The binder covers a largely helical surface of an MPN domain-containing protein, where exposed leucines and isoleucines lie beside positively charged side chains. All structures and outcomes described here come from computation, not from measurement.

Target sequence: MSEEVRREKMQCKLTQYVVKRDMKFMTVQESTGEKINSFRKVYELMKPEAAIDRECVWVLHLNSHLELIEKELVSMGDVSASIVHPREVFKKAILHSSSQIVVVHNHPSGDFLPSVEDKDVAKRLYKAGEIIGIPLADFMVISTKGFFSFANEGMLEQQ

Starting binder sequence: VLSDEEALKYEKKAFARFLARLYKNIPEPVPGKKDPLADLLQKAIKEMASAKTSESFEKFFDDFLDDFLDLIEQ

The predicted pose of the binder on its target:
Amino acid sequence: MSEEVRREKMQCKLTQYVVKRDMKFMTVQESTGEKINSFRKVYELMKPEAAIDRECVWVLHLNSHLELIEKELVSMGDVSASIVHPREVFKKAILHSSSQIVVVHNHPSGDFLPSVEDKDVAKRLYKAGEIIGIPLADFMVISTKGFFSFANEGMLEQQ
Amino acid sequence: VLSDEEALKYEKKAFARFLARLYKNIPEPVPGKKDPLADLLQKAIKEMASAKTSESFEKFFDDFLDDFLDLIEQ
Repeated sequence: MSEEVRREKMQCKLTQYVVKRDMKFMTVQESTGEKINSFRKVYELMKPEAAIDRECVWVLHLNSHLELIEKELVSMGDVSASIVHPREVFKKAILHSSSQIVVVHNHPSGDFLPSVEDKDVAKRLYKAGEIIGIPLADFMVISTKGFFSFANEGMLEQQ
Repeated sequence: VLSDEEALKYEKKAFARFLARLYKNIPEPVPGKKDPLADLLQKAIKEMASAKTSESFEKFFDDFLDDFLDLIEQ
């Protein structure tokens, strides 16, 4: 069974879990695994994606127990075109009833310092998340050489 | 695989939970003042109620999010 097919089966299972939780509230039946409660755990999870030879943006959808509901690819493009709109991020977060989200963006160049565009997107997503009630817990830039966590660097709320 | 009817019910429930959460996070309307956000939300409730297919719901939802996000970024 291919990795892509296995991933698709896991997404389907997590979607059914989210619906079941919303209908029955509070019961986490399908996800007894790892809590995503630190930027190091995010990097461990997303490290394979750092090697992708294109600018990608991922959203990690988390439940109230910090367990992963879904890893969503929201953008794939070249270096100059990768701008994530808050609408696309929060559309699925609302439909999944996510408690919070983490955004992860890779730099194929190997540089992991955030660009001006990365900082602007993080600011917009943070503000929108506070109003929507689905907070942006972190924005991370990753590469094969390392990572930058906005939350760890104290840059998430200073916008 | 969800039917169109099942998908629509799921989407409406998710939107209703979002509205409940949102109302906790926004200020109450001031009587006698224009409140574009309150107007948008009232319109959204009506459009959600009248959506008969998942396709029409998703078009409404995209339009709503565009308007909502534009409004809160002012």

The starting binder uses its first and third helices. Its A14, F18 and F61 cover the patch around target I94 and L95, while L22, F68 and I72 reach target I131 and I132. Binder D62 and D66 form salt bridges with target K91 and R87, respectively. Substitutions are always in the binder, and each design is compared with the best design so far.

## Design 1: A14L and I72V

A14L with I72V gives a large predicted loss, and neither is kept. Binder A14 rests on target L95, and I72 on target A128 and I131. The variant has no reliable modelled pose, so contacts cannot show which substitution is responsible.

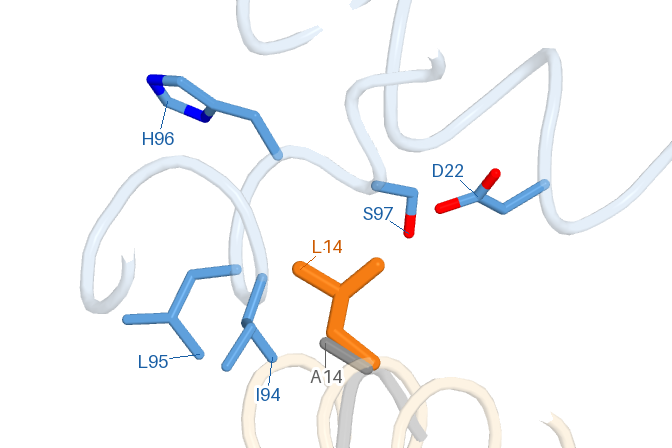
A14L overlaid on the earlier pose near target I94, L95 and S97, with the old side chain gray, the new one orange and target residues blue. In every panel, a dashed line is a polar contact in that particular model; only those that persist from model to model count as bonds in the text.

## Design 2: A14N and I72F

A14N and I72F are expected to help, making this the best design so far. In a shifted pose, N14 still touches target L95 and adds hydrogen bonds to its backbone and to target S97. An amide plausibly suits this spot because it can pair with polar groups bordering the hydrophobic patch. F72 keeps target I131 but leaves A128. Neither substitution can take sole credit.

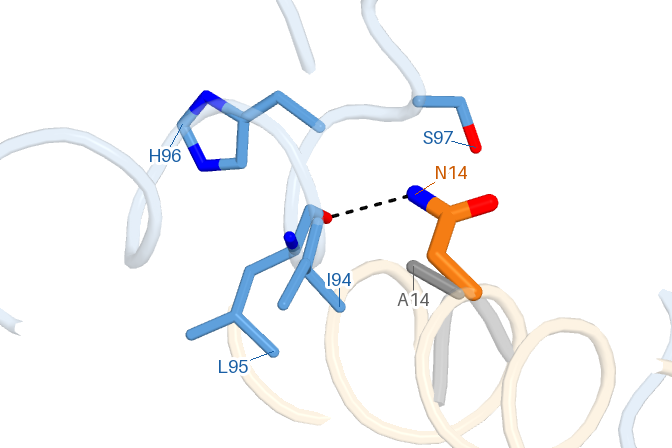
A14N beside target L95 and S97, with the old binder overlaid on the new pose.

## Design 3: F18W and F61V

F18W and F61V bring a predicted gain, and both carry forward. Like phenylalanine, W18 lies against target I94 and I132, but its ring NH can also donate a hydrogen bond, and it forms one with the I132 backbone. The smaller V61 keeps only L95 of its target partners K91, I94 and L95. Binder R17 also gains a salt bridge with target D22. The added polar contacts may outweigh the lost packing.

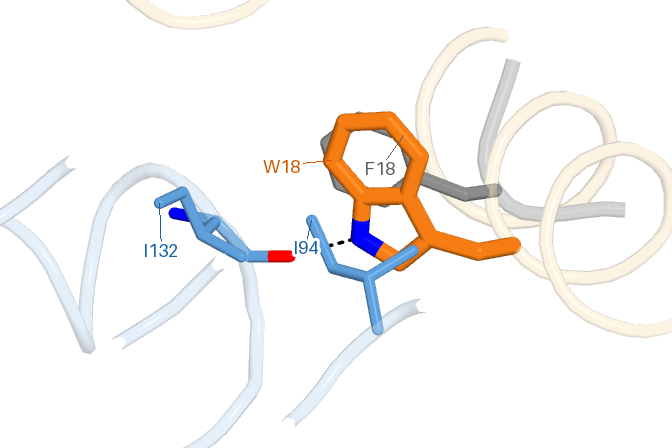
F18W against target I94 and I132.

## Design 4: P31G and L69Q

Predicted binding holds level with P31G and L69Q, which are set aside. The binder's loop loses its P31 contact with target E4. L69 lies against target R87, A128 and I132, whereas polar Q69 only grazes R87. New contacts elsewhere, including binder F15 on target I94, may compensate.

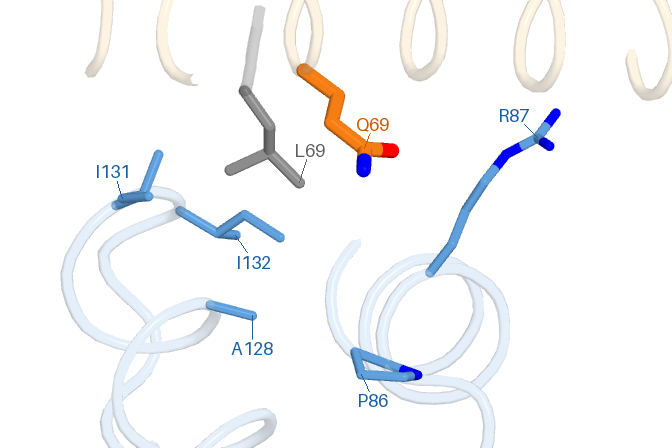
L69Q near target R87, A128 and I132.

## Design 5: Q42N and M48R

Q42N with M48R makes little predicted difference and is not retained. In the binder's second helix, Q42 touches target M10 and M48 touches target Y17. The pose shifts and neither replacement holds a steady contact, suggesting that these two contacts are dispensable.

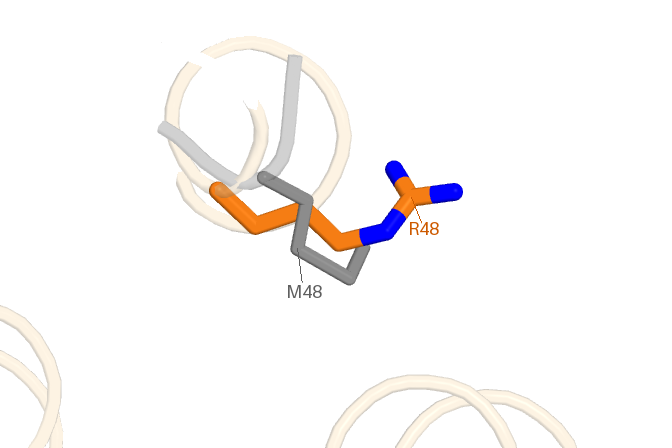
M48R, with the old binder overlaid on the new pose and no target residue near enough to draw.

## Design 6: I45R and M48I

I45R and M48I are expected neither to help nor to hurt, so the best design so far stands. Binder I45 covers target M10 and L14, and M48 meets target Y17. Both positions disengage as the pose moves, again suggesting that this stretch of the second helix contributes little.

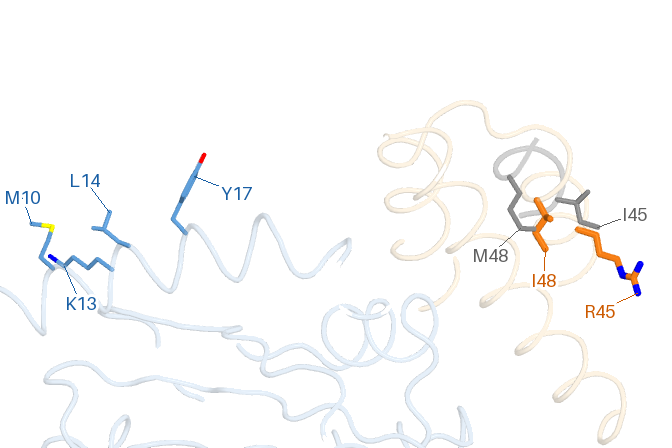
I45R and M48I near target M10, L14 and Y17.

## Design 7: L22V and D62A

A predicted gain follows L22V and D62A, and this becomes the best design so far. V22 only brushes target I131 and I132, where leucine rested on I132. Binder D62 forms salt bridges with target R87 and K91, but also sits near the negative E88. Alanine gives up those bridges, removes the like-charge pairing and still touches R87, which gains binder D63 as a partner. Relief of repulsion is a plausible reason, though the substitutions are not tested separately.

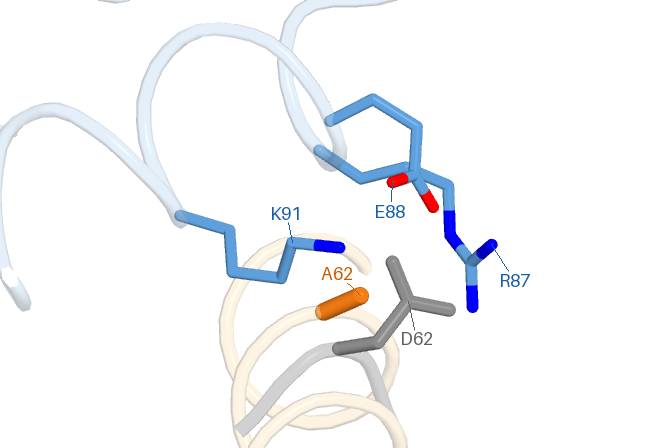
D62A beside target R87, E88 and K91.

## Design 8: R17W and R21A

R17W and R21A leave the prediction essentially unchanged and are dropped. Position 17 trades its salt bridge with target D22 for packing against target V18. A21 loses the arginine's hydrogen bond to the backbone of target G133. Neither polar contact appears essential, although the tryptophan may offset their loss.

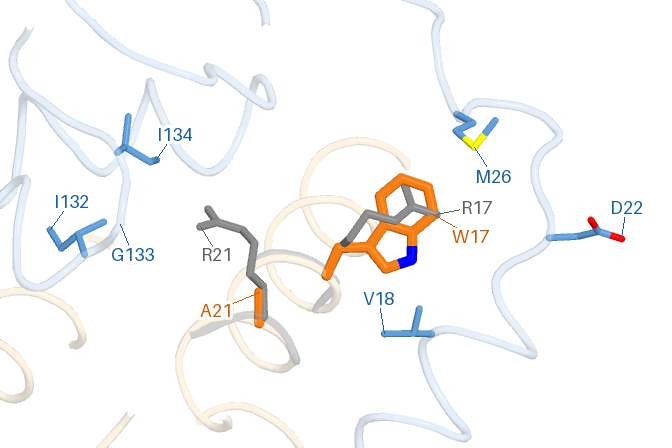
R17W and R21A near target V18, D22 and G133.

## Design 9: A20T and Y23F

With A20T and Y23F, predicted binding is much the same, and neither carries forward. Binder A20 sits against target L14, while threonine only skims L14 and V18. F23 preserves the hydrogen bond to target Q11, which uses the binder's backbone and so needs no tyrosine hydroxyl.

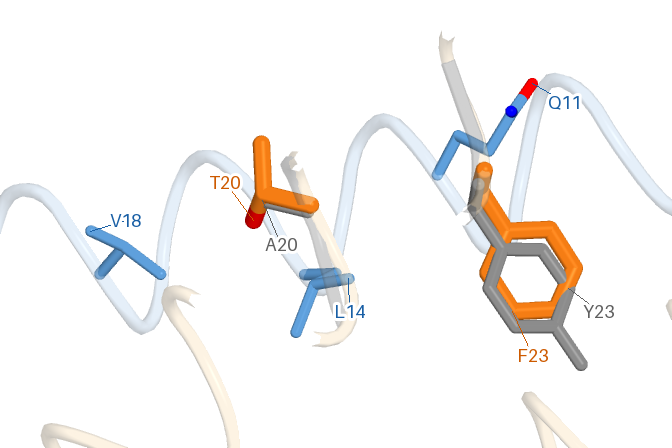
A20T and Y23F near target Q11, L14 and V18.

## Design 10: R17V and D66E

R17V and D66E are expected to hurt and are discarded. V17 loses the salt bridge to target D22 and scarcely reaches V18. The longer E66 keeps both the packing and the salt bridge with target R87. Since design 8 tolerates losing the D22 bridge, the contacts do not clearly explain this result.

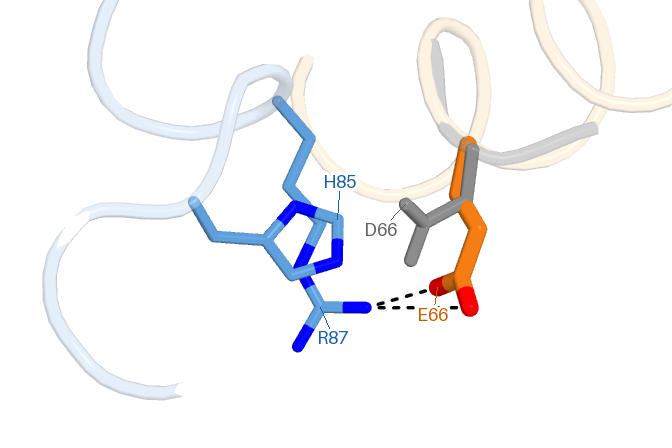
D66E beside target H85 and R87.

## Design 11: L19M and D66N

L19M with D66N produces a predicted loss, leaving the best design so far in place. Methionine retains leucine's contact with target L14. N66 still touches target R87 but, being neutral, cannot form the salt bridge. That may contribute, although design 10 keeps the bridge and also falls behind.

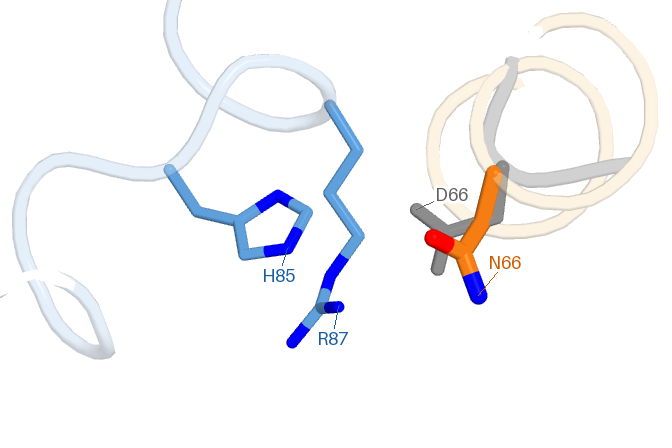
D66N beside target H85 and R87.

## Design 12: Q42L and L65G

Q42L and L65G cause a large predicted loss and are rejected. L42 keeps target M10 but loses glutamine's hydrogen bond to target R6. Binder L65 nestles among target R87, F90, K91, I94 and I132, and glycine holds none of these contacts. Glycine also tends to destabilize helices. Given the tolerance at position 42 in design 5, the emptied hydrophobic site is the likelier cause.

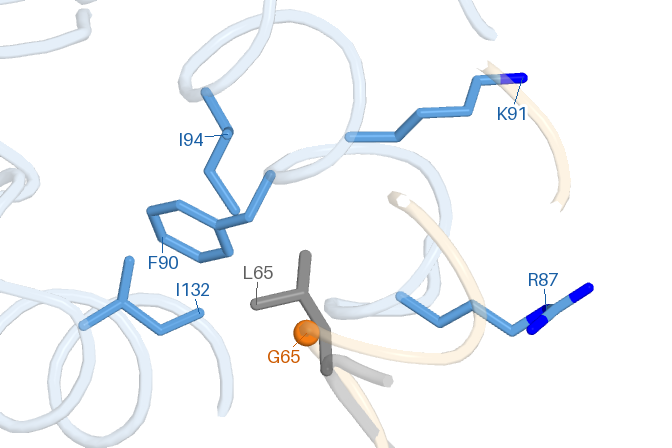
L65G among target R87, F90, K91, I94 and I132.

## Design 13: E11Y and L41D

The pair E11Y and L41D is expected to hurt and goes no further. Y11 keeps glutamate's contact with target L95 and adds H96. D41 retains target M10 but loses leucine's contact with Q11, and binder P29 leaves target E4 and R7. A charge beside the nonpolar methionine may be unfavorable, though the tyrosine's effect cannot be separated.

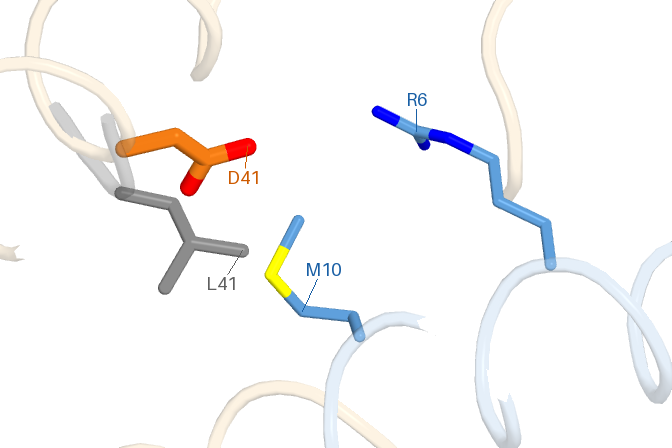
L41D near target R6 and M10, with the old binder overlaid on the new pose.

## Design 14: L19D and E28R

L19D and E28R lead to a large predicted loss, so both are abandoned. Binder L19 lies against target L14, and E28 grazes target R7. No dependable pose emerges for the variant. Aspartate may be costly against a leucine, and arginine may repel R7, but both explanations are inferences.

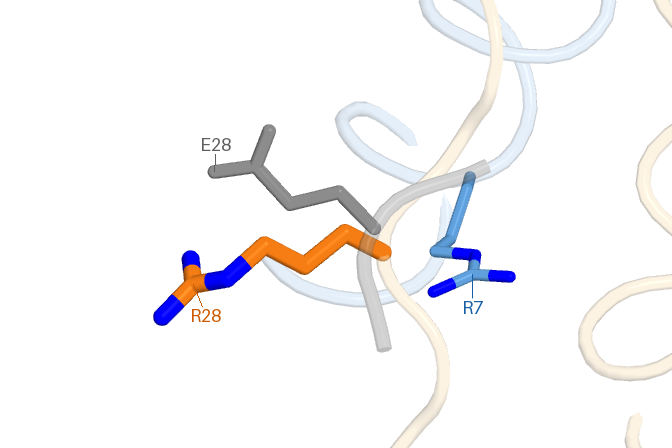
E28R near target R7, with the variant overlaid on the earlier pose.

## Design 15: K13H and A16G

The prediction hardly moves with K13H and A16G, and they are not adopted. Binder K13 touches target D22, while histidine just reaches target R21. G16 exchanges alanine's contact with target Y17 for glancing ones with L14 and V18. The original contacts seem peripheral.

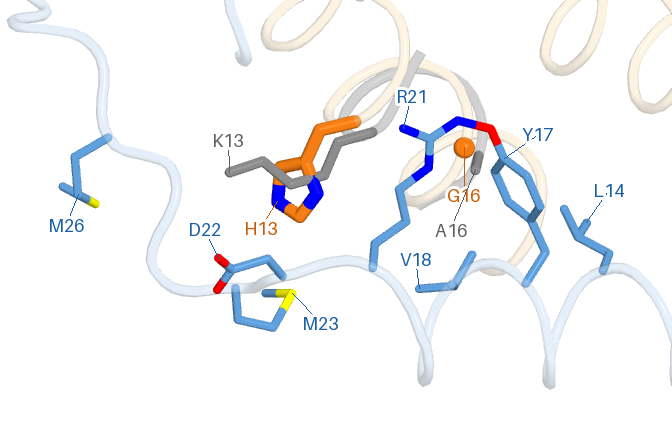
K13H and A16G near target Y17, R21 and D22.

## Design 16: D63F and L69H

D63F and L69H result in a predicted loss and are not kept. F63 gives up the salt bridge with target R87 and finds no steady partner. H69 keeps leucine's contacts with target A128 and I131 but loses I132. Since glutamine is tolerated at position 69 in design 4, the lost bridge may matter more, though neither substitution is isolated.

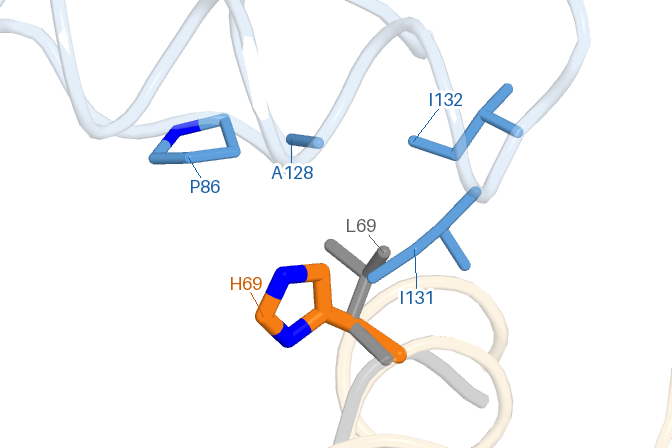
L69H near target A128, I131 and I132.

## What this target wants

The best design overall is design 7, which combines A14N, I72F, F18W, F61V, L22V and D62A. It is a large predicted gain over the start, with a confidently modelled interface.

Final binder sequence: VLSDEEALKYEKKNFARWLARVYKNIPEPVPGKKDPLADLLQKAIKEMASAKTSESFEKFVADFLDDFLDLFEQ

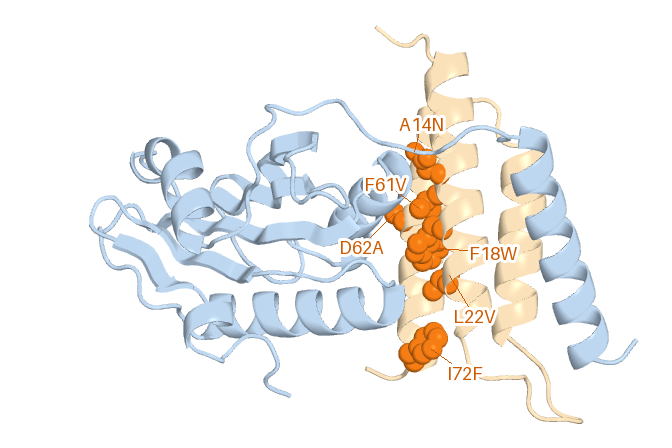
The final complex, with the target pale blue, the binder pale orange and side chains that differ from the start as orange spheres.

The predictions favor a hydrophobic center, with binder L65 against target F90, I94 and I132, W18 on I94 and I132, and F68, L69 and F72 around I131. At its edges, they favor side chains that hydrogen bond to the target's backbone, as N14 does at L95 and W18 at I132. Near target R87, they favor aspartates at binder positions 63 and 66 and a small, neutral residue at 62, which lies close to target E88.

Binder positions 19 and 41 are best kept nonpolar against the target's L14 and M10, while 13, 16, 20, 21, 45 and 48 appear more forgiving. Because substitutions come in pairs, these assignments remain inferences. The changes to avoid are those accompanying the largest predicted losses: stripping the side chain from position 65, combining A14L with I72V, and combining aspartate at 19 with arginine at 28.